Mutating a nanobody against a DUF3892 domain-containing protein

The starting design is a nanobody directed at a DUF3892 domain-containing protein from Nannocystis pusilla. All structures and binding outcomes here are computed, and none comes from an assay.

Target: MTTEFWISHVDHETRTDGSKGGIERVCAWKHDVAARKLTDKKSYTRAQVVALLQAIDLGTRARLNVFYTTTLNETTSTWDRGAEVVLTRDGKYITTTPTDTTRDNLDELPKCDC

Starting nanobody: QVQLVESGGGLVQPGGSLRLSCAASGFTFRDYIMGWFRQDPGKEREFVAALDLFGVNSAYADSVKGRFTISRDNAKNTLYLQMNNPKPEDTAVYYCARTSYLDITTDPKDYDYWGQGTQVTVSS

Backbone model:
């Protein structure tokens, strides 16, 4: 059984020149698909998210965890599931494949509140 | 510490009005669907009303439709229940509750945190 996480907020590193660096930390919910609810909002470091994305079931080789972005849709008063979060090729960072400008972009999520 | 603290209960005459408040703390209030429930001694909690994150959608028990109005002020982390034209049958302890469901739900088992309740008594 795969655990599904929804990332609603991110914090970025600040580079020495003051520009926005990579994702340092995320706030993510667990999504209970059967119950249609979000639970256990917690802060995770980038390294923790990377480790969770790499975790597999040794017998089946199936991934144990999946991450999506999520945004709060003020018009409908609902959380919209966004893009899947994946590892970069070097395995050190996380990213999404952009399908929309803001809703599906991991780097554009609001700052962490947890 | 998630906390929900109800206030505004008391004695009201039939046909009058009363406004209940629920102060929320220890969590990001605007992220959650909120509801009001009520309970008589020895009975299960009964759904009264629920309101989504920004007040776009609401649900009411049939027994209170047209008389009660649920609202919220996300800047003040407060949920409200305006009780107009109360009846003796509305006498109960009223509870504020939080759910993490993505859609409004009327089942008390779907709500994960509850206040201590405030007594409303409608005189006969």
């Amino acid at each position: 059984m795969t655990t599904e996480f929804w990332i609603s907020h991110v914090d970025h590193e600040t580079r020495t020149d003051g520009s926005k660096g990579g994702i340092e930390r995320v706030c993510a919910w667990k999504h209970d698909v059967a119950a249609r609810k979000l639970t256990d909002k917690k802060s995770y470091t980038r390294a923790q998210v990377v480790a969770l994305l790499q975790a597999i079931d040794l017998g089946t080789r199936a991934r144990l965890n999946v991450f999506y972005t999520t945004t709060l849709n003020e018009t409908t008063s609902t959380w919209d599931r966004g893009a899947e979060v994946v590892l970069t090729r070097d395995g050190k960072y996380i990213t999404t494949t952009p399908t929309d400008t803001t809703r599906d972009n991991l780097d554009e999520l609001p700052k962490c509140d947890c | 510490q998630v906390q929900l603290v109800e206030s505004g209960g008391g004695l009201v005459q039939p046909g009058g009005s009363l406004r209940l408040s629920c102060a929320a703390s220890g969590f990001t209030f605007r992220d959650y669907i909120m509801g009001w429930f009520r309970q008589d001694p020895g009975k299960e909690r009964e759904f009264v009303a629920a309101l989504d994150l920004f007040g776009v959608n609401s649900a009411y028990a049939d027994s209170v439709k047209g008389r009660f109005t649920i609202s919220r002020d996300n800047a003040k982390n407060t949920l409200y229940l305006q009780m107009n034209n109360p009846k003796p049958e509305d006498t109960a302890v009223y509870y504020c509750a939080r759910t993490s469901y993505l859609d409004i739900t009327t089942d008390p088992k779907d709500y994960d945190y509850w206040g201590q309740g405030t007594q409303v008594t409608v005189s006969s």

Residues are numbered sequentially along each chain, not by an antibody scheme. In CDR1, D31 and Y32 lie against the target's W29, and D31 also touches target W79 and forms a salt bridge with target K41. In CDR2, D52, F54 and V56 gather around target S77, while L53 and F54 meet target L72. CDR3 runs along the target strand from R36 to L38, held by backbone hydrogen bonds from S100 and L102 and a salt bridge between D103 and target R36.

Each variant carries one nanobody mutation and is compared with the incumbent, the best design so far.

Does T28E undermine what the incumbent does well? Prediction: Yes, it undermines it. T28 in CDR1 only grazes the target's K41 and D113, and with glutamate the complex has no reliable model. Repulsion from D113 may outweigh any attraction to K41.

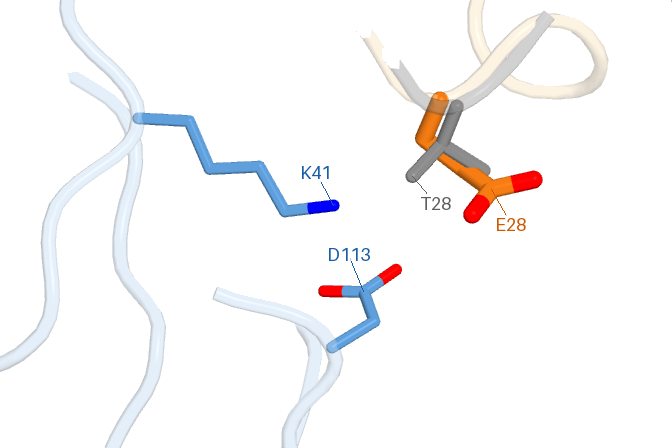
T28E near target K41 and D113, with the old side chain gray, the new one orange and target residues blue. The close-ups each come from a single predicted structure, whose polar contacts are dashed; the text follows the consensus of the predictions, so the two can differ.

Is the D31Y variant a poorer binder than the incumbent? Prediction: No, it is a better binder, and becomes the incumbent. Aspartate pairs with target K41 but sits near the like charge of target D113. Tyrosine gives up the salt bridge, hydrogen-bonds to the target's H9 and D113, and packs against H9, W29, L72 and W79, while its backbone bonds to W79. Filling this largely aromatic patch and removing the repulsion probably outweigh the losses, which include a hydrogen bond from the nanobody's S100 side chain.

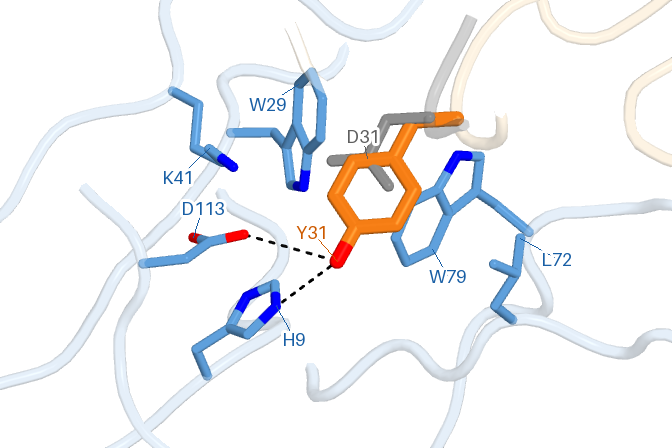
D31Y among target H9, W29, K41, L72, W79 and D113.

Does L53M reduce affinity for the target? Prediction: Yes, it reduces it sharply. In the incumbent, L53 of CDR2 rests on target S77 and T78 and makes a backbone hydrogen bond to S77. Methionine leaves the binding mode uncertain, perhaps because a flexible, unbranched chain braces the loop less well.

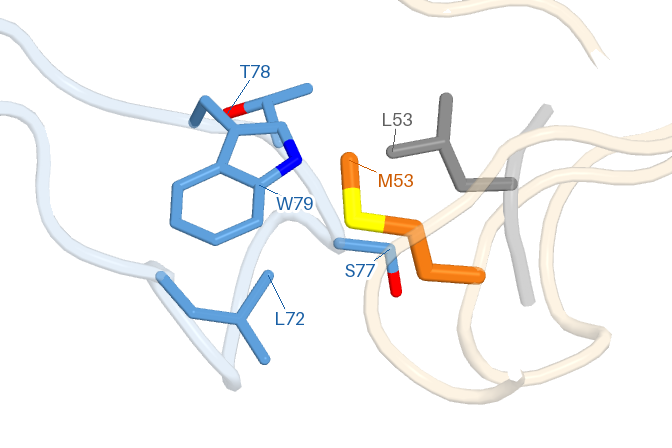
L53M beside target L72, S77, T78 and W79.

If we introduce Y101H, should we expect the binder to improve? Prediction: Yes, expect a large improvement, making this the incumbent. Tyrosine at this CDR3 position lies against target A35 and K37. Histidine keeps the K37 contact and hydrogen-bonds to the backbone of A35. The smaller ring seems to place a polar nitrogen where the target's main chain can use it.

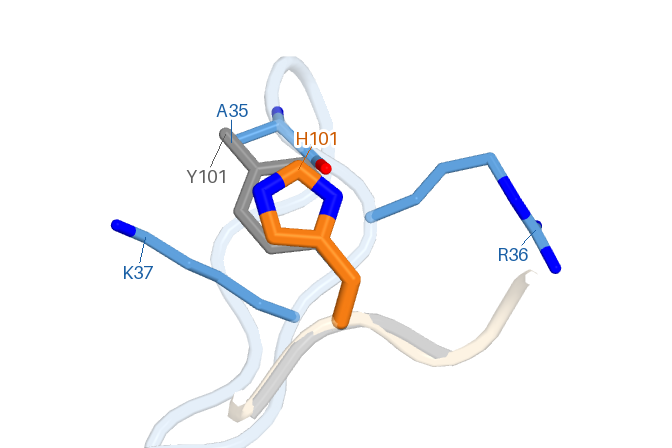
Y101H beside target A35, R36 and K37.

How does the G55R variant bind compared with the incumbent? Prediction: It binds far more weakly. G55 in CDR2 just brushes target S77, and arginine yields no dependable placement of the nanobody. Glycine allows backbone angles that other residues resist, and this turn may need them.

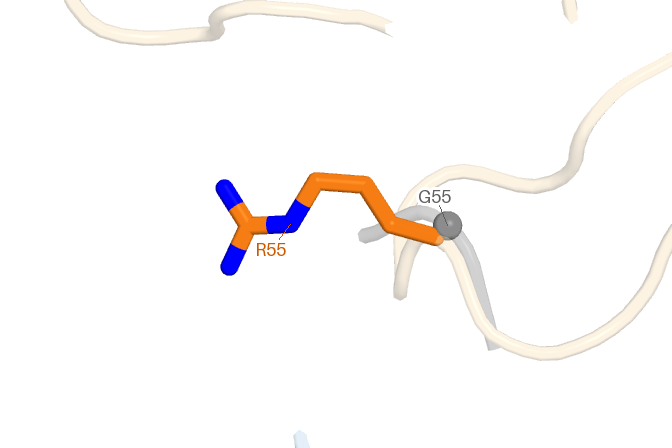
G55R laid onto the earlier design's pose, with no target residue near enough to draw.

Is D52E positive, negative or null for affinity? Prediction: Strongly negative, most likely. D52 in CDR2 touches and hydrogen-bonds to target S77, whereas the glutamate variant finds no convincing fit. The charge is unchanged, which suggests that the extra length is the problem.

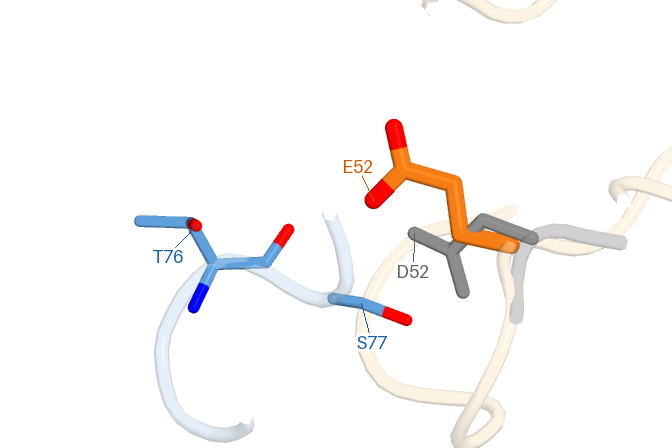
D52E next to target T76 and S77.

Does G55T weaken the incumbent's hold on the target? Prediction: Yes, severely. Glycine's faint contact with target S77 gives way to an unsettled complex. Threonine is small and uncharged, so its failure alongside arginine points toward a backbone constraint.

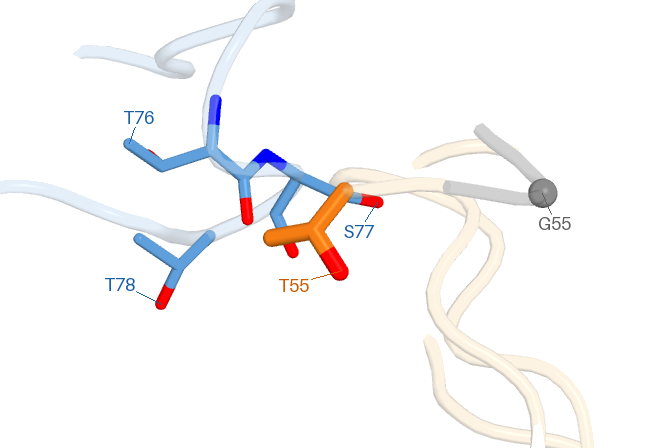
G55T laid onto the earlier design's pose, near target T76, S77 and T78.

Is the Y31F variant a poorer binder than the incumbent? Prediction: Yes, a poorer binder. Phenylalanine preserves the packing on target H9, W29, L72 and W79 and the backbone bond to W79, but loses the hydrogen bonds to H9 and D113. Only the hydroxyl is removed, so those bonds appear to add something that the ring alone cannot.

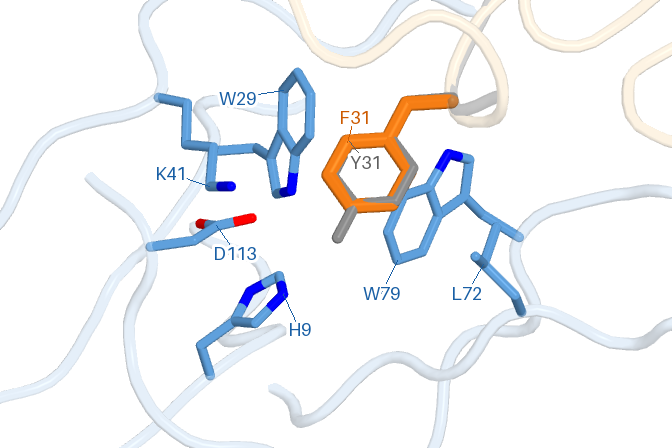
Y31F among target H9, W29, K41, L72, W79 and D113.

Does F54Y reduce affinity for the target? Prediction: Yes, it reduces it greatly. F54 in CDR2 lies against target L72, E74 and S77. Tyrosine retains E74, S77 and the backbone bond to S77 but loses L72. The added hydroxyl may shift the ring off this hydrophobic partner.

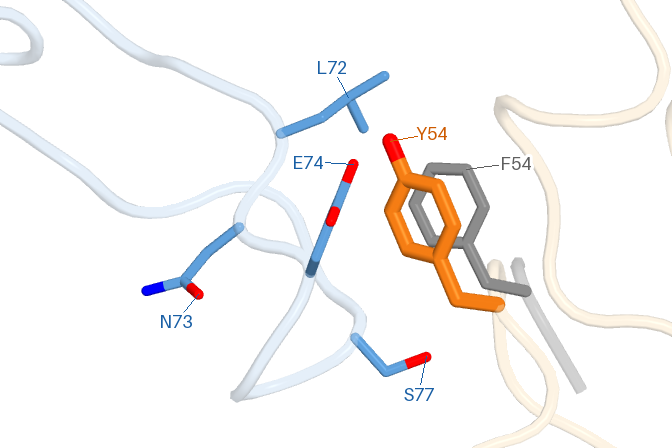
F54Y beside target L72, N73, E74 and S77.

If we introduce Y31R, should we expect improvement? Prediction: No, expect a steep decline. No trustworthy arrangement replaces tyrosine's packing and hydrogen bonds. Arginine could in principle pair with target D113, but it probably fits the aromatic patch poorly and brings positive charge near target K41.

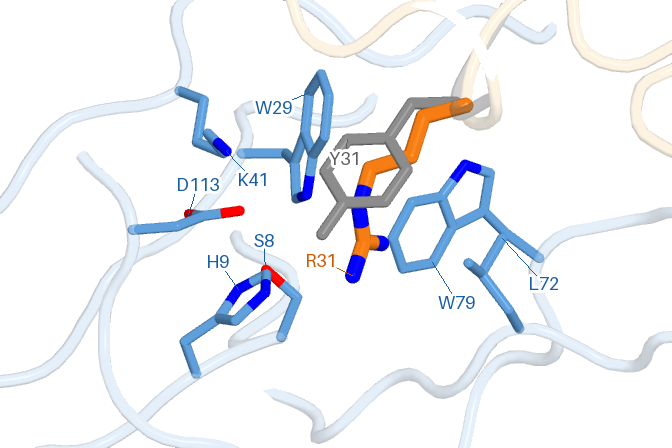
Y31R laid onto the earlier design's pose, with target H9, W29, K41, W79 and D113 among the residues shown.

How does the L102F variant bind relative to the incumbent? Prediction: It binds much more weakly. L102 in CDR3 nestles among target W6, R36, L38 and W79, pairing backbone to backbone with R36. With phenylalanine the docking is uncertain. The site seems shaped for leucine, and a rigid ring may be too bulky.

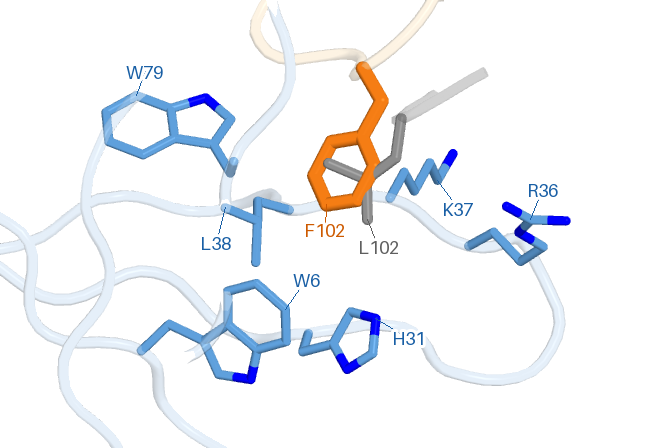
L102F surrounded by target W6, H31, R36, K37, L38 and W79.

How should S100Y be rated for affinity? Prediction: Heavily negative, most likely. S100 in CDR3 makes a backbone hydrogen bond with target L38. Tyrosine keeps it and adds packing on target W29, K37, L38 and T39. These contacts do not explain the decline, though crowding is possible.

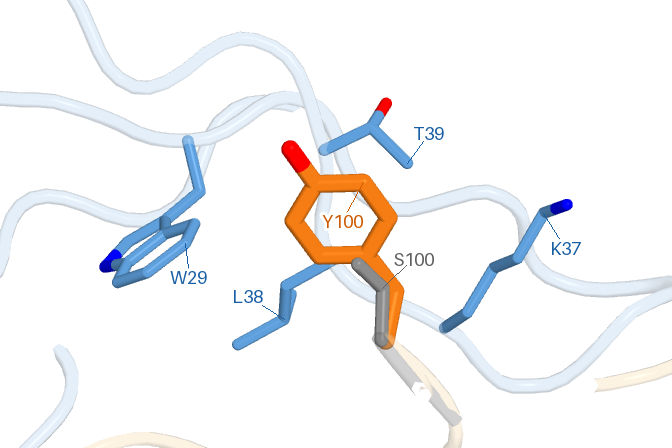
S100Y against target W29, K37, L38 and T39.

Does D52Q undermine the incumbent's fit to the target? Prediction: Yes, badly. Aspartate hydrogen-bonds to target S77, while glutamine gives no secure model of the complex. Glutamine shares glutamate's extra length, so short reach again looks important, whatever the charge.

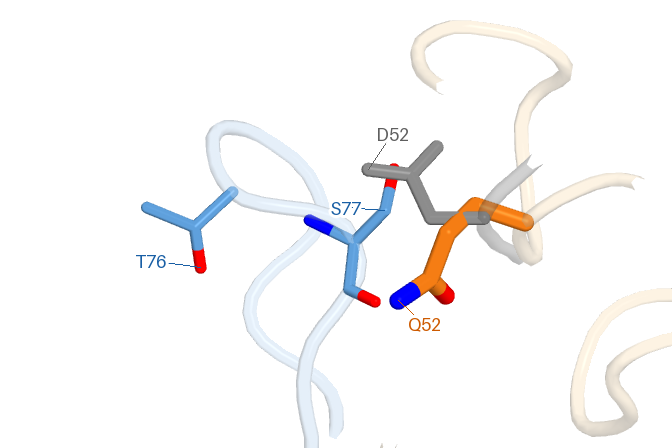
D52Q next to target T76 and S77.

Is the G55Y variant a poorer binder than the incumbent? Prediction: Yes, far poorer. Glycine scarcely reaches target S77, yet tyrosine leaves the nanobody without a clear position. Charged, small polar and aromatic replacements all fare alike, consistent with a turn that needs glycine.

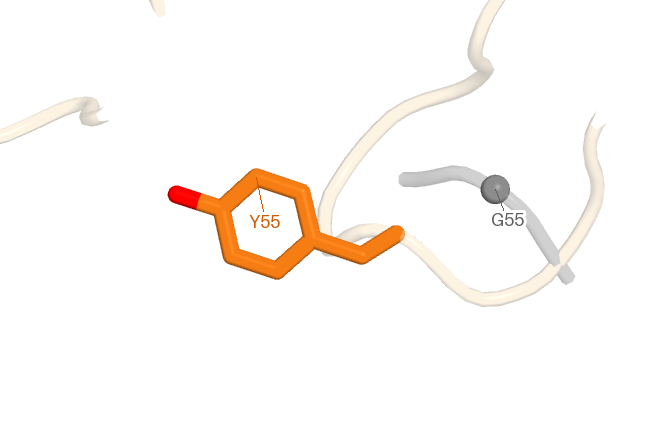
G55Y, with no target residue close enough to show.

Does Y32A lower affinity for the target? Prediction: Yes, it lowers it substantially. Y32 in CDR1 rests on target W29, whereas alanine makes no lasting contact. The nanobody's L53 also loses touch with target T78, so the ring may help position CDR2 as well.

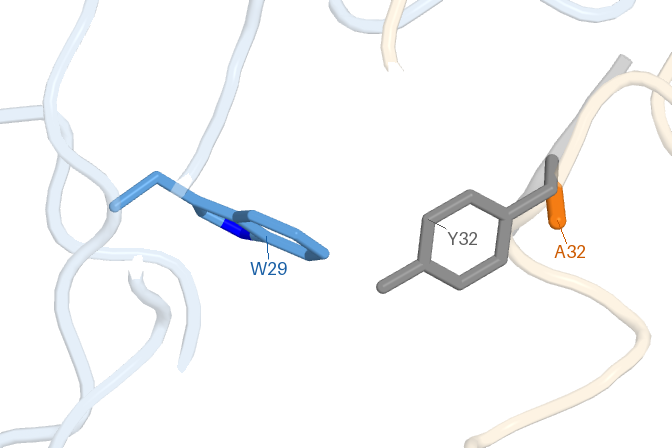
Y32A opposite target W29.

With F54T, should we expect the binder to improve? Prediction: No, expect a large decline. Phenylalanine spans target L72, E74 and S77, and threonine produces no credible bound arrangement. It is probably too short and polar to cover that surface, which, given the tyrosine result, seems to prefer a wholly nonpolar ring.

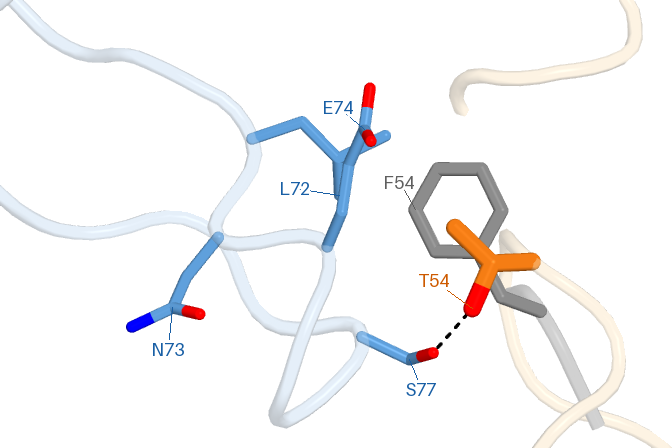
F54T beside target L72, N73, E74 and S77.

How does the L102K variant compare with the incumbent? Prediction: It binds far more weakly. Leucine's fit among target W6, R36, L38 and W79 is replaced by an ill-defined complex. Lysine would put a positive charge in a mostly hydrophobic site beside R36. Together with phenylalanine, it suggests that both shape and polarity matter here.

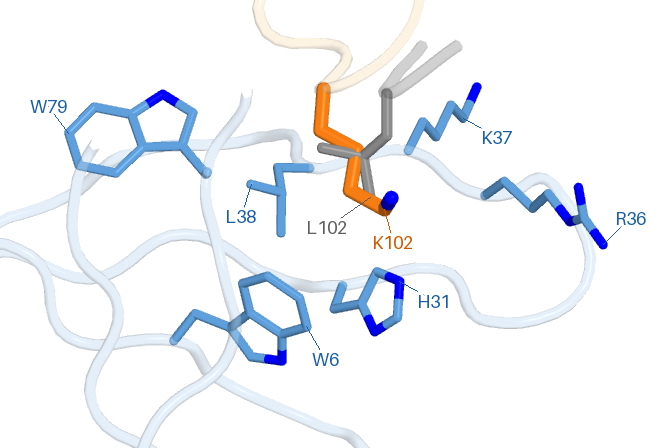
L102K surrounded by target W6, H31, R36, K37, L38 and W79.

Is S100W positive, negative or null for affinity? Prediction: Very negative, most likely. Serine pairs its backbone with target L38, but tryptophan cannot be placed on the target with confidence. Both aromatic replacements do poorly, suggesting little room where CDR3 meets the strand.

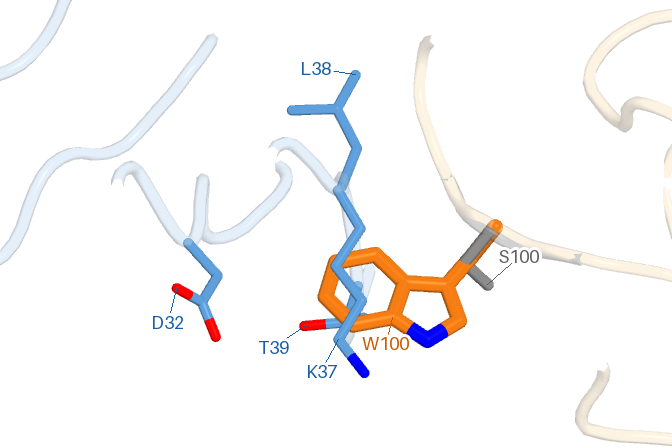
S100W laid onto the earlier design's pose, near target D32, K37, L38 and T39.

The best design carries D31Y and Y101H. It is predicted to bind far better than the starting nanobody, although its modelled interface is only moderately confident.

Final nanobody: QVQLVESGGGLVQPGGSLRLSCAASGFTFRYYIMGWFRQDPGKEREFVAALDLFGVNSAYADSVKGRFTISRDNAKNTLYLQMNNPKPEDTAVYYCARTSHLDITTDPKDYDYWGQGTQVTVSS

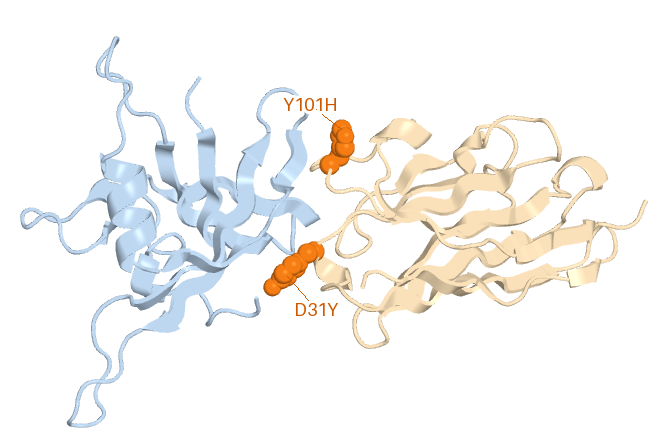
The final complex, with the target pale blue, the nanobody pale orange and the side chains that differ from the start as orange spheres.

Against this target, the predictions favor aromatic side chains in CDR1: tyrosine at 31, whose ring packs around target W29 and W79 while its hydroxyl reaches H9 and D113, and tyrosine at 32 against W29. In CDR2, around target S77, they favor a short aspartate at 52, leucine at 53, a nonpolar phenylalanine at 54 to reach target L72, and glycine at 55. In CDR3, they favor a small serine at 100, histidine at 101 to bond with the backbone of target A35, and leucine at 102 for the hydrophobic site. The nanobody's V56 contact with target S77 and D103 salt bridge with target R36 persist but are not tested.

The predictions argue against glutamate at 28, charge at 31 or 102, trimming the rings at 32 or 54, adding a hydroxyl at 54, lengthening 52, methionine at 53, replacing glycine at 55, and bulky rings at 100 or 102.